# Mutating a minibinder against a DUF4242 domain-containing protein

The target is a DUF4242 domain-containing protein from Cyanobacteriota.

Target sequence: MVHVVIEATYNPPLNDETMEALEKKITPCLKARNLIWIRSLISRDGRRSVCEYKAADTETVREVYRQIGINVKSAWVAEIVSPD

Starting binder sequence: MRIRRRGNFIIIYDDGPYITVLNFGDPEVRRLHARAYYELVKDADDDDPEVREFREELRRILAS

Backbone model:
Amino acid sequence: MVHVVIEATYNPPLNDETMEALEKKITPCLKARNLIWIRSLISRDGRRSVCEYKAADTETVREVYRQIGINVKSAWVAEIVSPD
Amino acid sequence: MRIRRRGNFIIIYDDGPYITVLNFGDPEVRRLHARAYYELVKDADDDDPEVREFREELRRILAS
Repeated sequence: MVHVVIEATYNPPLNDETMEALEKKITPCLKARNLIWIRSLISRDGRRSVCEYKAADTETVREVYRQIGINVKSAWVAEIVSPD
Repeated sequence: MRIRRRGNFIIIYDDGPYITVLNFGDPEVRRLHARAYYELVKDADDDDPEVREFREELRRILAS
């Protein structure tokens, strides 16, 4: 498994309610493909996110986003660099 | 700083440019991120009980 970073956009922007709704919608799709959701960084205006997953490849993550209708800006395999 | 929990997720609202959603219920996520988030919260002046609880949880993870 590799670390995948995926950037997405949201129109209308996300808020607390729609973030929770999206979480509920995406969770079974992630489980079905054995993806591990790591972290999401969501812009304060709710228009963009950068999310991190452990996955087989970038296409697996793109398939989930396509299935639930999230607009993807980019996706790539990343190396984790940690100070310790 | 304010922290909320939703299921296995920790949501962090700080002064930074992002809202963070962290799958802290996952052991690998805890291992990868415990040090970084402890450094974020270790000296936080916290009126939020969720910030205090998260800090203590991170201390336990890092001590084990």

All structures and binding effects here are model predictions, so experiments could show something different.

## Step 1: Phe9 to His

Binder Phe9, on the second strand, rests against target Glu23 and Trp37. With His in its place, predicted affinity is lower, and the starting design remains the reference, the best design so far. His9 keeps the Trp37 contact and hydrogen-bonds to Glu23, while binder Val21 and Asn23 also meet Trp37. The new bond may not repay the cost of partly burying a polar ring.

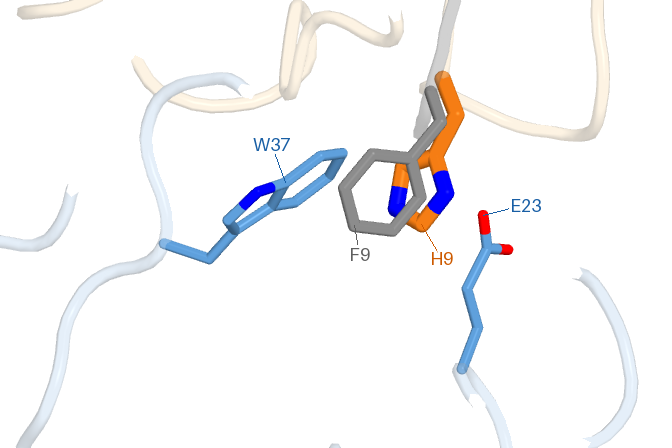
Binder Phe9 (old side chain, gray) to His (new side chain, orange), with target Glu23 and Trp37 in blue. In every panel, a dashed line is a polar contact in that particular model; the text follows the consensus of the predictions, so the two can differ.

## Step 2: Ile19 to Phe

Ile19, on the binder's third strand, pairs its backbone with that of target Ile42. The Phe variant scores far below the reference. The pairing survives and the ring reaches target Met19 and Ile42, but binder Tyr13 loses its hydrogen bond to target Asp16. The extra bulk may disturb the neighboring fit.

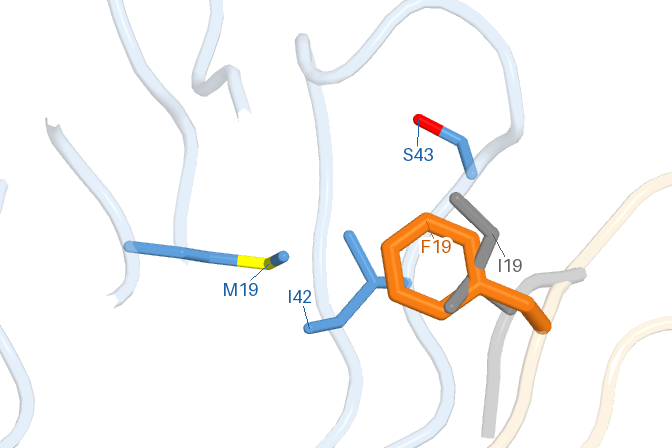
Binder Ile19 to Phe, beside target Met19, Ile42 and Ser43.

## Step 3: Phe9 to Tyr

This mutation adds a hydroxyl to the binder ring lying against target Glu23 and Trp37. The calculation disfavors it. Tyr9 retains both contacts and hydrogen-bonds to Glu23, and binder Val21 and Asn23 again meet Trp37, but the bond from binder Tyr13 to target Asp16 disappears. As with His, a polar group seems to cost more here than it returns.

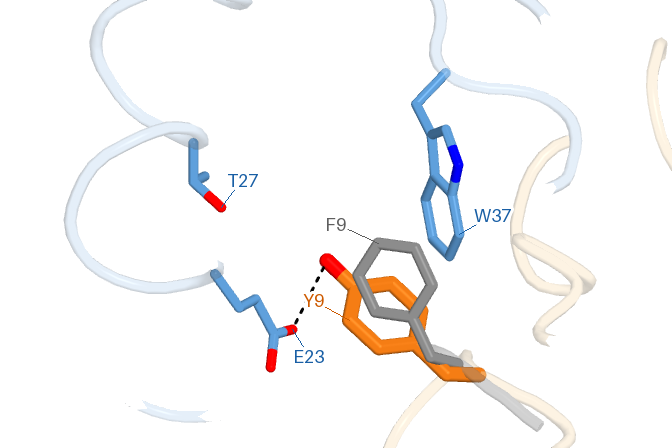
Binder Phe9 to Tyr, with target Glu23, Thr27 and Trp37.

## Step 4: Pro17 to Trp

Binder Pro17 sits in the loop before the third strand, just brushing target Ser43 and Arg44. Predicted affinity is much lower with Trp. The large ring only grazes Arg44, while binder His33 gains contact with target Arg39. These contacts do not explain the drop; proline may help shape the loop.

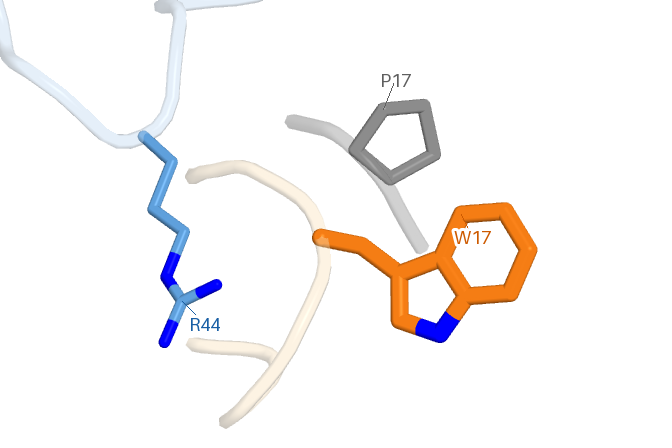
Binder Pro17 to Trp, near target Arg44.

## Step 5: Ile19 to Leu, Thr20 to Val, Leu22 to Glu

All these mutations fall on the binder's third strand, where Ile19 pairs with target Ile42, Thr20 touches target Arg39 and Leu41, and Leu22 lies against Arg39. The combination scores far below the reference. The model cannot place the variant reliably on the target, so neither new contacts nor a responsible mutation can be identified.

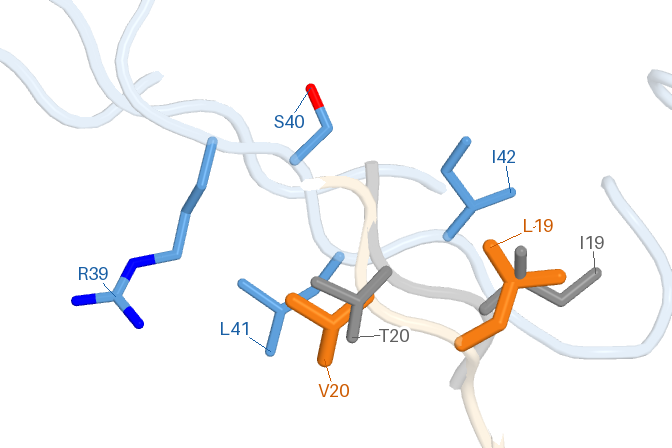
Binder Ile19 to Leu and Thr20 to Val, with target Arg39, Ser40, Leu41 and Ile42.

## Step 6: Tyr18 to Arg

Binder Tyr18, in the loop leading into the third strand, leans on target Leu41. Arg is strongly disfavored by the calculation, and the binding arrangement becomes uncertain. A flexible, charged side chain is plausibly a poor substitute for an aromatic ring against leucine, especially with target Arg44 nearby.

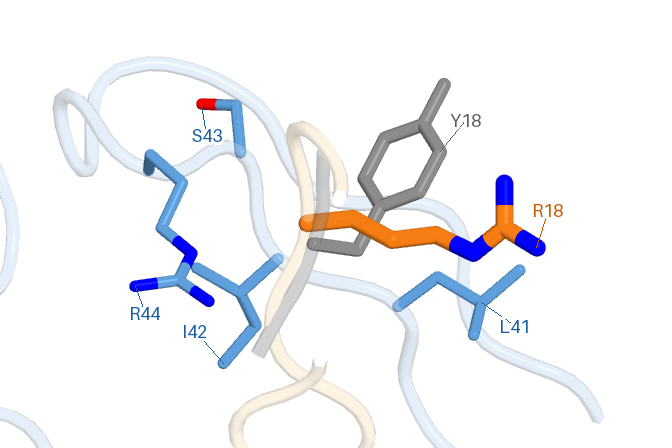
Binder Tyr18 to Arg, alongside target Leu41, Ile42, Ser43 and Arg44.

## Step 7: Gly16 to Trp

The backbone of binder loop residue Gly16 hydrogen-bonds to target Arg44. With Trp here, the design scores far below the reference. The bond persists and the side chain adds no contact, so the interface offers no clear explanation. The loop may need a backbone conformation that glycine adopts more easily.

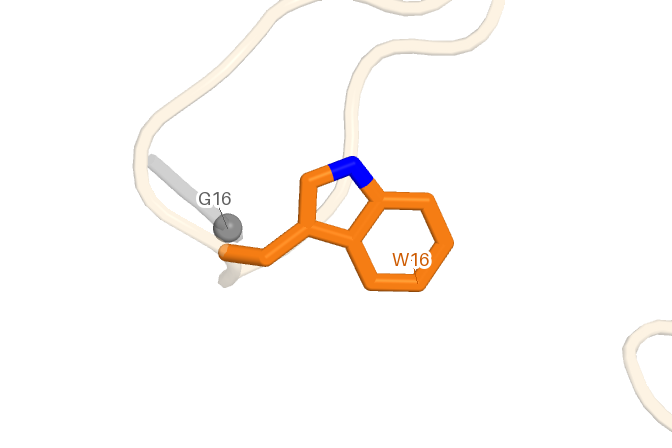
Binder Gly16 to Trp, with no target residue close enough to draw.

## Step 8: Glu28 to His

Glu28, on the binder's first helix, forms a salt bridge with target Lys54. Predicted affinity is about the same with His, and the reference keeps Glu. His28 lies against Lys54 without the salt bridge, which suggests that simple contact can stand in for the charge pair.

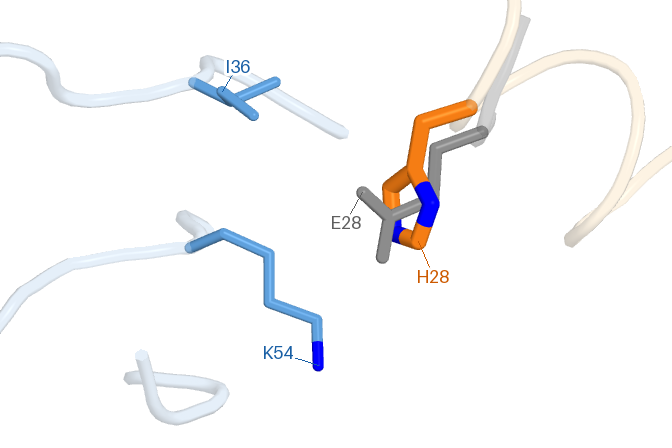
Binder Glu28 to His, with target Ile36 and Lys54.

## Step 9: Glu28 to Asp

This mutation shortens the binder's salt-bridge partner for target Lys54 while keeping its charge. The variant scores below the reference. Asp28 hardly reaches the lysine. Taken with the His result, this suggests that reach matters more than negative charge at this position.

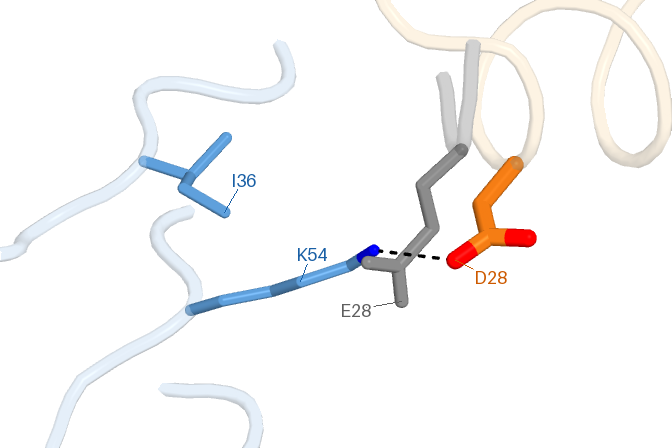
Binder Glu28 to Asp, with target Ile36 and Lys54.

## Step 10: Val21 to Tyr

Val21, midway along the binder's third strand, shares a backbone hydrogen bond with target Ser40. Predicted affinity is higher with Tyr, and this variant becomes the reference. Tyr21 preserves the pairing and extends onto target Met19 and Ile42. Covering that hydrophobic patch probably outweighs the lost contact between binder Leu32 and target Ile80.

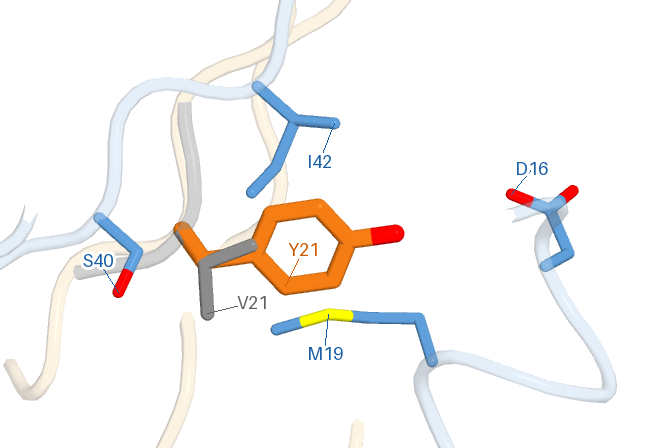
Binder Val21 to Tyr, among target Asp16, Met19, Ser40 and Ile42.

## Step 11: Arg6 to Tyr

On the binder's first strand, Arg6 touches target Glu20 and forms a salt bridge with target Glu23. Tyr scores about level with the reference and is not kept. It contacts both glutamates and hydrogen-bonds to Glu23. Binder Leu32 regains target Ile80, while binder Phe9 loses Glu23, so gains and losses may roughly cancel.

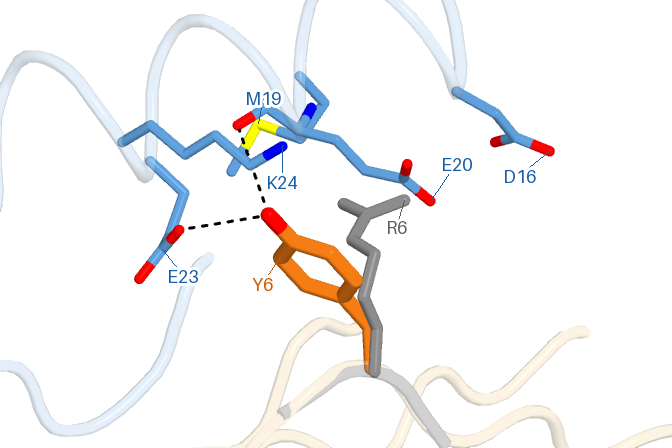
Binder Arg6 to Tyr, with target Asp16, Met19, Glu20, Glu23 and Lys24.

## Step 12: Phe9 to Leu, Tyr18 to Ile, Asn23 to Leu

Binder Phe9 touches target Glu23 and Trp37, and binder Tyr18 touches target Leu41. Binder Asn23, on the third strand, hydrogen-bonds to the backbones of target Trp37 and Ile38 and rests on the latter. The calculation strongly disfavors the combination and yields no dependable placement. Losing the Tyr18 ring may contribute, as in step 6, but the effects cannot be separated.

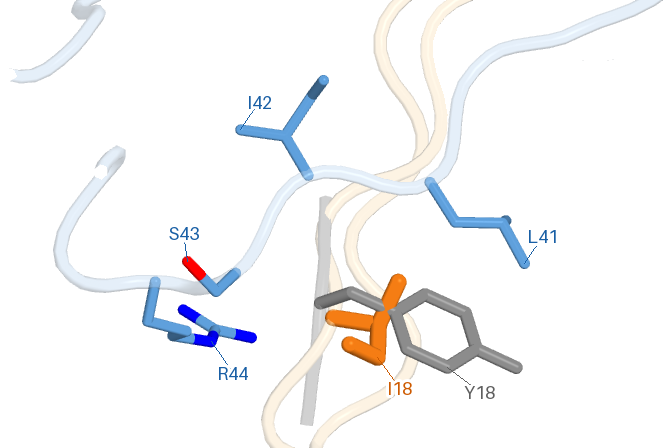
Binder Tyr18 to Ile, with target Leu41, Ile42, Ser43 and Arg44.

## Step 13: Phe9 to Trp, Pro17 to Ser, Tyr21 to Arg

In the reference, binder Phe9 meets target Glu23 and Trp37, and binder Pro17 skims target Ser43 and Arg44. Binder Tyr21 covers target Met19 and Ile42 while pairing with Ser40. Predicted affinity is much lower after these mutations.

Arg21 keeps those contacts and adds a salt bridge to Glu23, Trp9 hydrogen-bonds to the same glutamate, and Ser17 makes a backbone bond with Arg44. However, binder Arg6 leaves target Glu20, and binder Tyr13 loses its bond to target Asp16. The cause is unresolved, though added polar contacts clearly do not guarantee a better prediction.

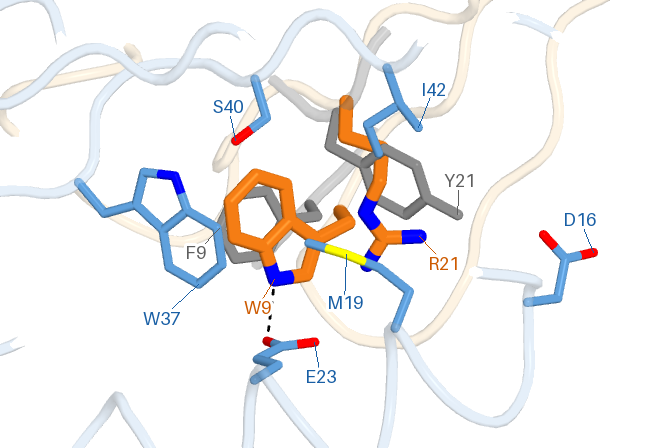
Binder Tyr21 to Arg and Phe9 to Trp, with target Asp16, Met19, Glu23, Trp37, Ser40 and Ile42.

## Step 14: Phe9 to Val

A small branched side chain replaces the binder ring that contacts target Glu23 and Trp37. Predicted affinity is essentially unchanged, and the reference keeps Phe. Val9 touches only Trp37, which binder Tyr21 and Asn23 now also reach. Compared with His and Tyr, this suggests that nonpolar character matters more here than a ring.

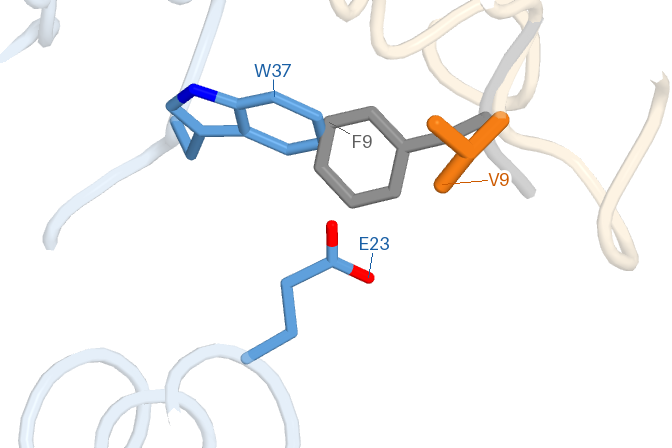
Binder Phe9 to Val, beside target Glu23 and Trp37.

## Step 15: Asn23 to Tyr

Binder Asn23 ends the third strand, hydrogen-bonding to the backbone of target Trp37 and both pairing with and touching target Ile38. The Tyr variant scores above the reference and replaces it, carrying Tyr21 along.

Tyr23 keeps the backbone pairing and lies against Trp37 and Ile38, giving up the bond to Trp37. Elsewhere, binder Asn8 gains hydrogen bonds to target Glu23, while binder Arg6 loses its salt bridge there and meets target Asp16. Aromatic packing on a hydrophobic surface is a likely benefit, and the rearranged polar contacts may also help.

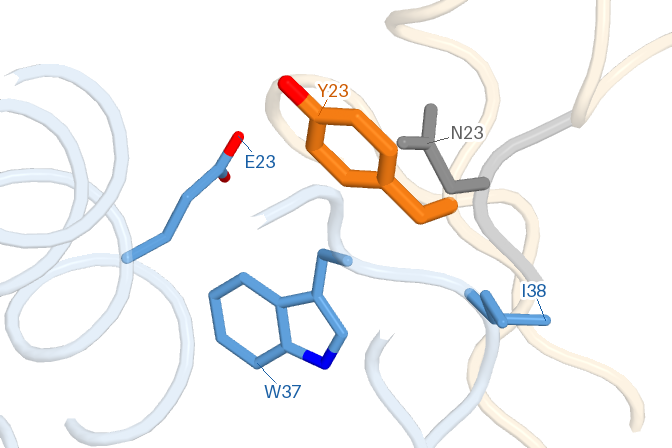
Binder Asn23 to Tyr, with target Glu23, Trp37 and Ile38.

## Step 16: Ala36 to Arg

Ala36, on the binder's first helix, has no persistent contact with the target. The calculation neither favors nor disfavors Arg, so the reference stands. Arg36 comes close to the similarly charged target Arg39. Any repulsion appears small or offset, perhaps because solvent screens the charges.

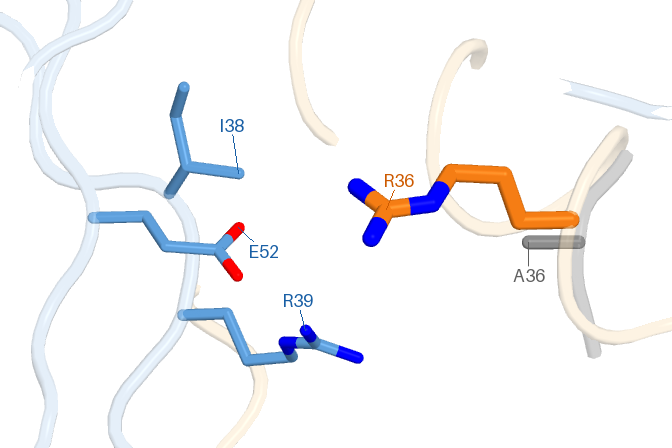
Binder Ala36 to Arg, near target Ile38, Arg39 and Glu52.

## Step 17: Gly7 to His, Asp14 to Phe, Tyr23 to Leu

In the binder's loops, Gly7 lightly touches target Glu20 and Glu23, and Asp14 makes a backbone hydrogen bond to target Arg44. Binder Tyr23 covers target Trp37 and Ile38. Together the mutations score far below the reference, and the modelled complex is too uncertain to interpret. Altered loops or the missing tyrosine ring could be responsible.

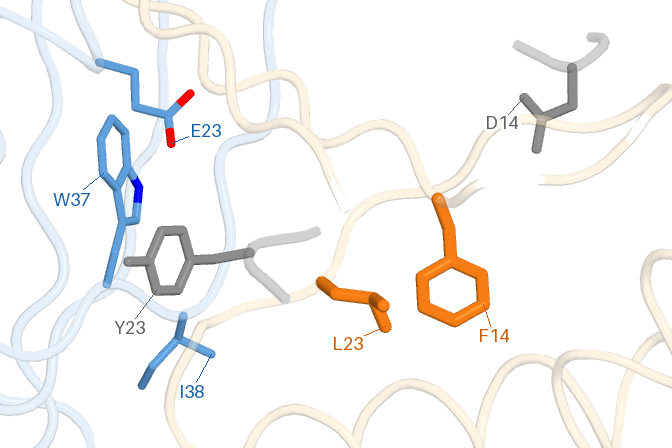
Binder Tyr23 to Leu and Asp14 to Phe, overlaid on the earlier design's pose, with target Glu23, Trp37 and Ile38.

## Step 18: Tyr21 to Val, Tyr23 to Gly, Val29 to Ala

Binder Tyr21 now hydrogen-bonds to target Asp16 and contacts target Met19, Ser40 and Ile42. Binder Tyr23 covers target Trp37 and Ile38, and Val29, on the binder's first helix, also meets Ile38. Shrinking these side chains leaves predicted affinity much lower.

The backbone pairing survives, Val21 touches Trp37, and binder Asp14 gains a salt bridge to target Arg44. However, Gly23 offers no side chain, Ala29 only grazes target Ile36 and Trp37, and binder Asn8 loses its backbone bond to target Glu23. Strand pairing probably needs side-chain packing around it.

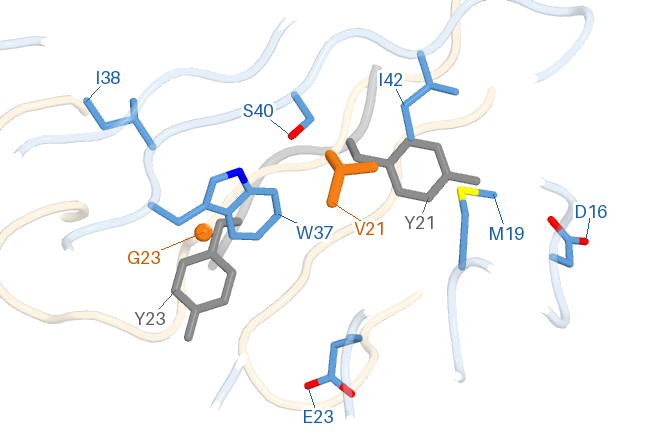
Binder Tyr21 to Val and Tyr23 to Gly, with target Asp16, Met19, Glu23, Trp37, Ile38, Ser40 and Ile42.

## Step 19: Phe9 to Leu, Tyr21 to Val, Phe24 to Met

Binder Phe9 lies against target Met19, Glu23 and Trp37, and binder Tyr21 engages target Asp16, Met19, Ser40 and Ile42. Binder Phe24, in a loop, makes no lasting target contact. The calculation favors this combination, which becomes the reference.

Leu9 keeps the partners of Phe9, Val21 retains only Ser40, and Met24 stays out of steady contact. Binder Ile11 now reaches Met19, while Asp16 gains packing from binder Tyr13 and a salt bridge from binder Arg6. Binder Tyr23 loses its packing against target Ile38, and binder Asn8 its backbone bond to Glu23. The smaller side chains may let the binder's sheet settle against the target helix, but no single mutation can be credited.

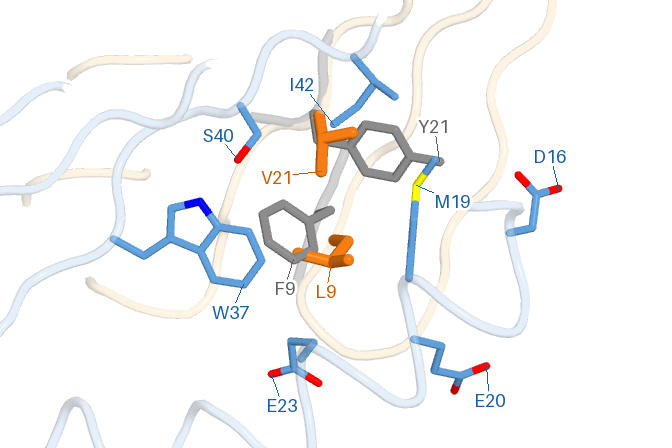
Binder Tyr21 to Val and Phe9 to Leu, with target Asp16, Met19, Glu20, Glu23, Trp37, Ser40 and Ile42.

## What this target wants from a binder

The step 19 design is the best overall, with a confidently modelled interface and much higher predicted affinity than the start. It carries Phe9 to Leu, Asn23 to Tyr and Phe24 to Met, with position 21 back at Val.

Final binder sequence: MRIRRRGNLIIIYDDGPYITVLYMGDPEVRRLHARAYYELVKDADDDDPEVREFREELRRILAS

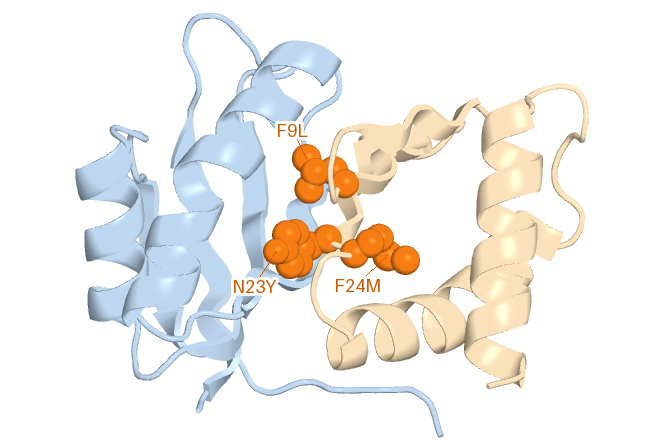
The whole final complex, with the target pale blue, the binder pale orange and side chains that differ from the start as orange spheres.

The predictions favor a binder strand paired along the target's strand, with binder positions 19, 21 and 23 bonded through the backbone to target Ile42, Ser40 and Ile38. Binder Tyr18, Thr20 and Leu22 cover target Leu41 and Arg39. From the binder's helix, Val29 and His33 meet Ile38, and Tyr37 hydrogen-bonds to Arg39.

Around that strand, they favor hydrophobic packing on target Trp37 and Met19, with Tyr at binder position 23 and a nonpolar residue at position 9. Position 21 depends on its neighbors: Tyr helps in the starting background, while Val serves in the final one, where binder Ile11 covers Met19. Polar side chains at binder positions 6, 8 and 13 complement the target helix's acidic Asp16, Glu20 and Glu23.

The predictions disfavor polar rings at binder position 9, Trp in place of Gly16 or Pro17, Arg at 18, Phe at 19, the shorter Asp at 28, and shrinking positions 21, 23 and 29 together. Overall, they favor well-fitted packing around an intact strand pairing more consistently than extra hydrogen bonds or salt bridges.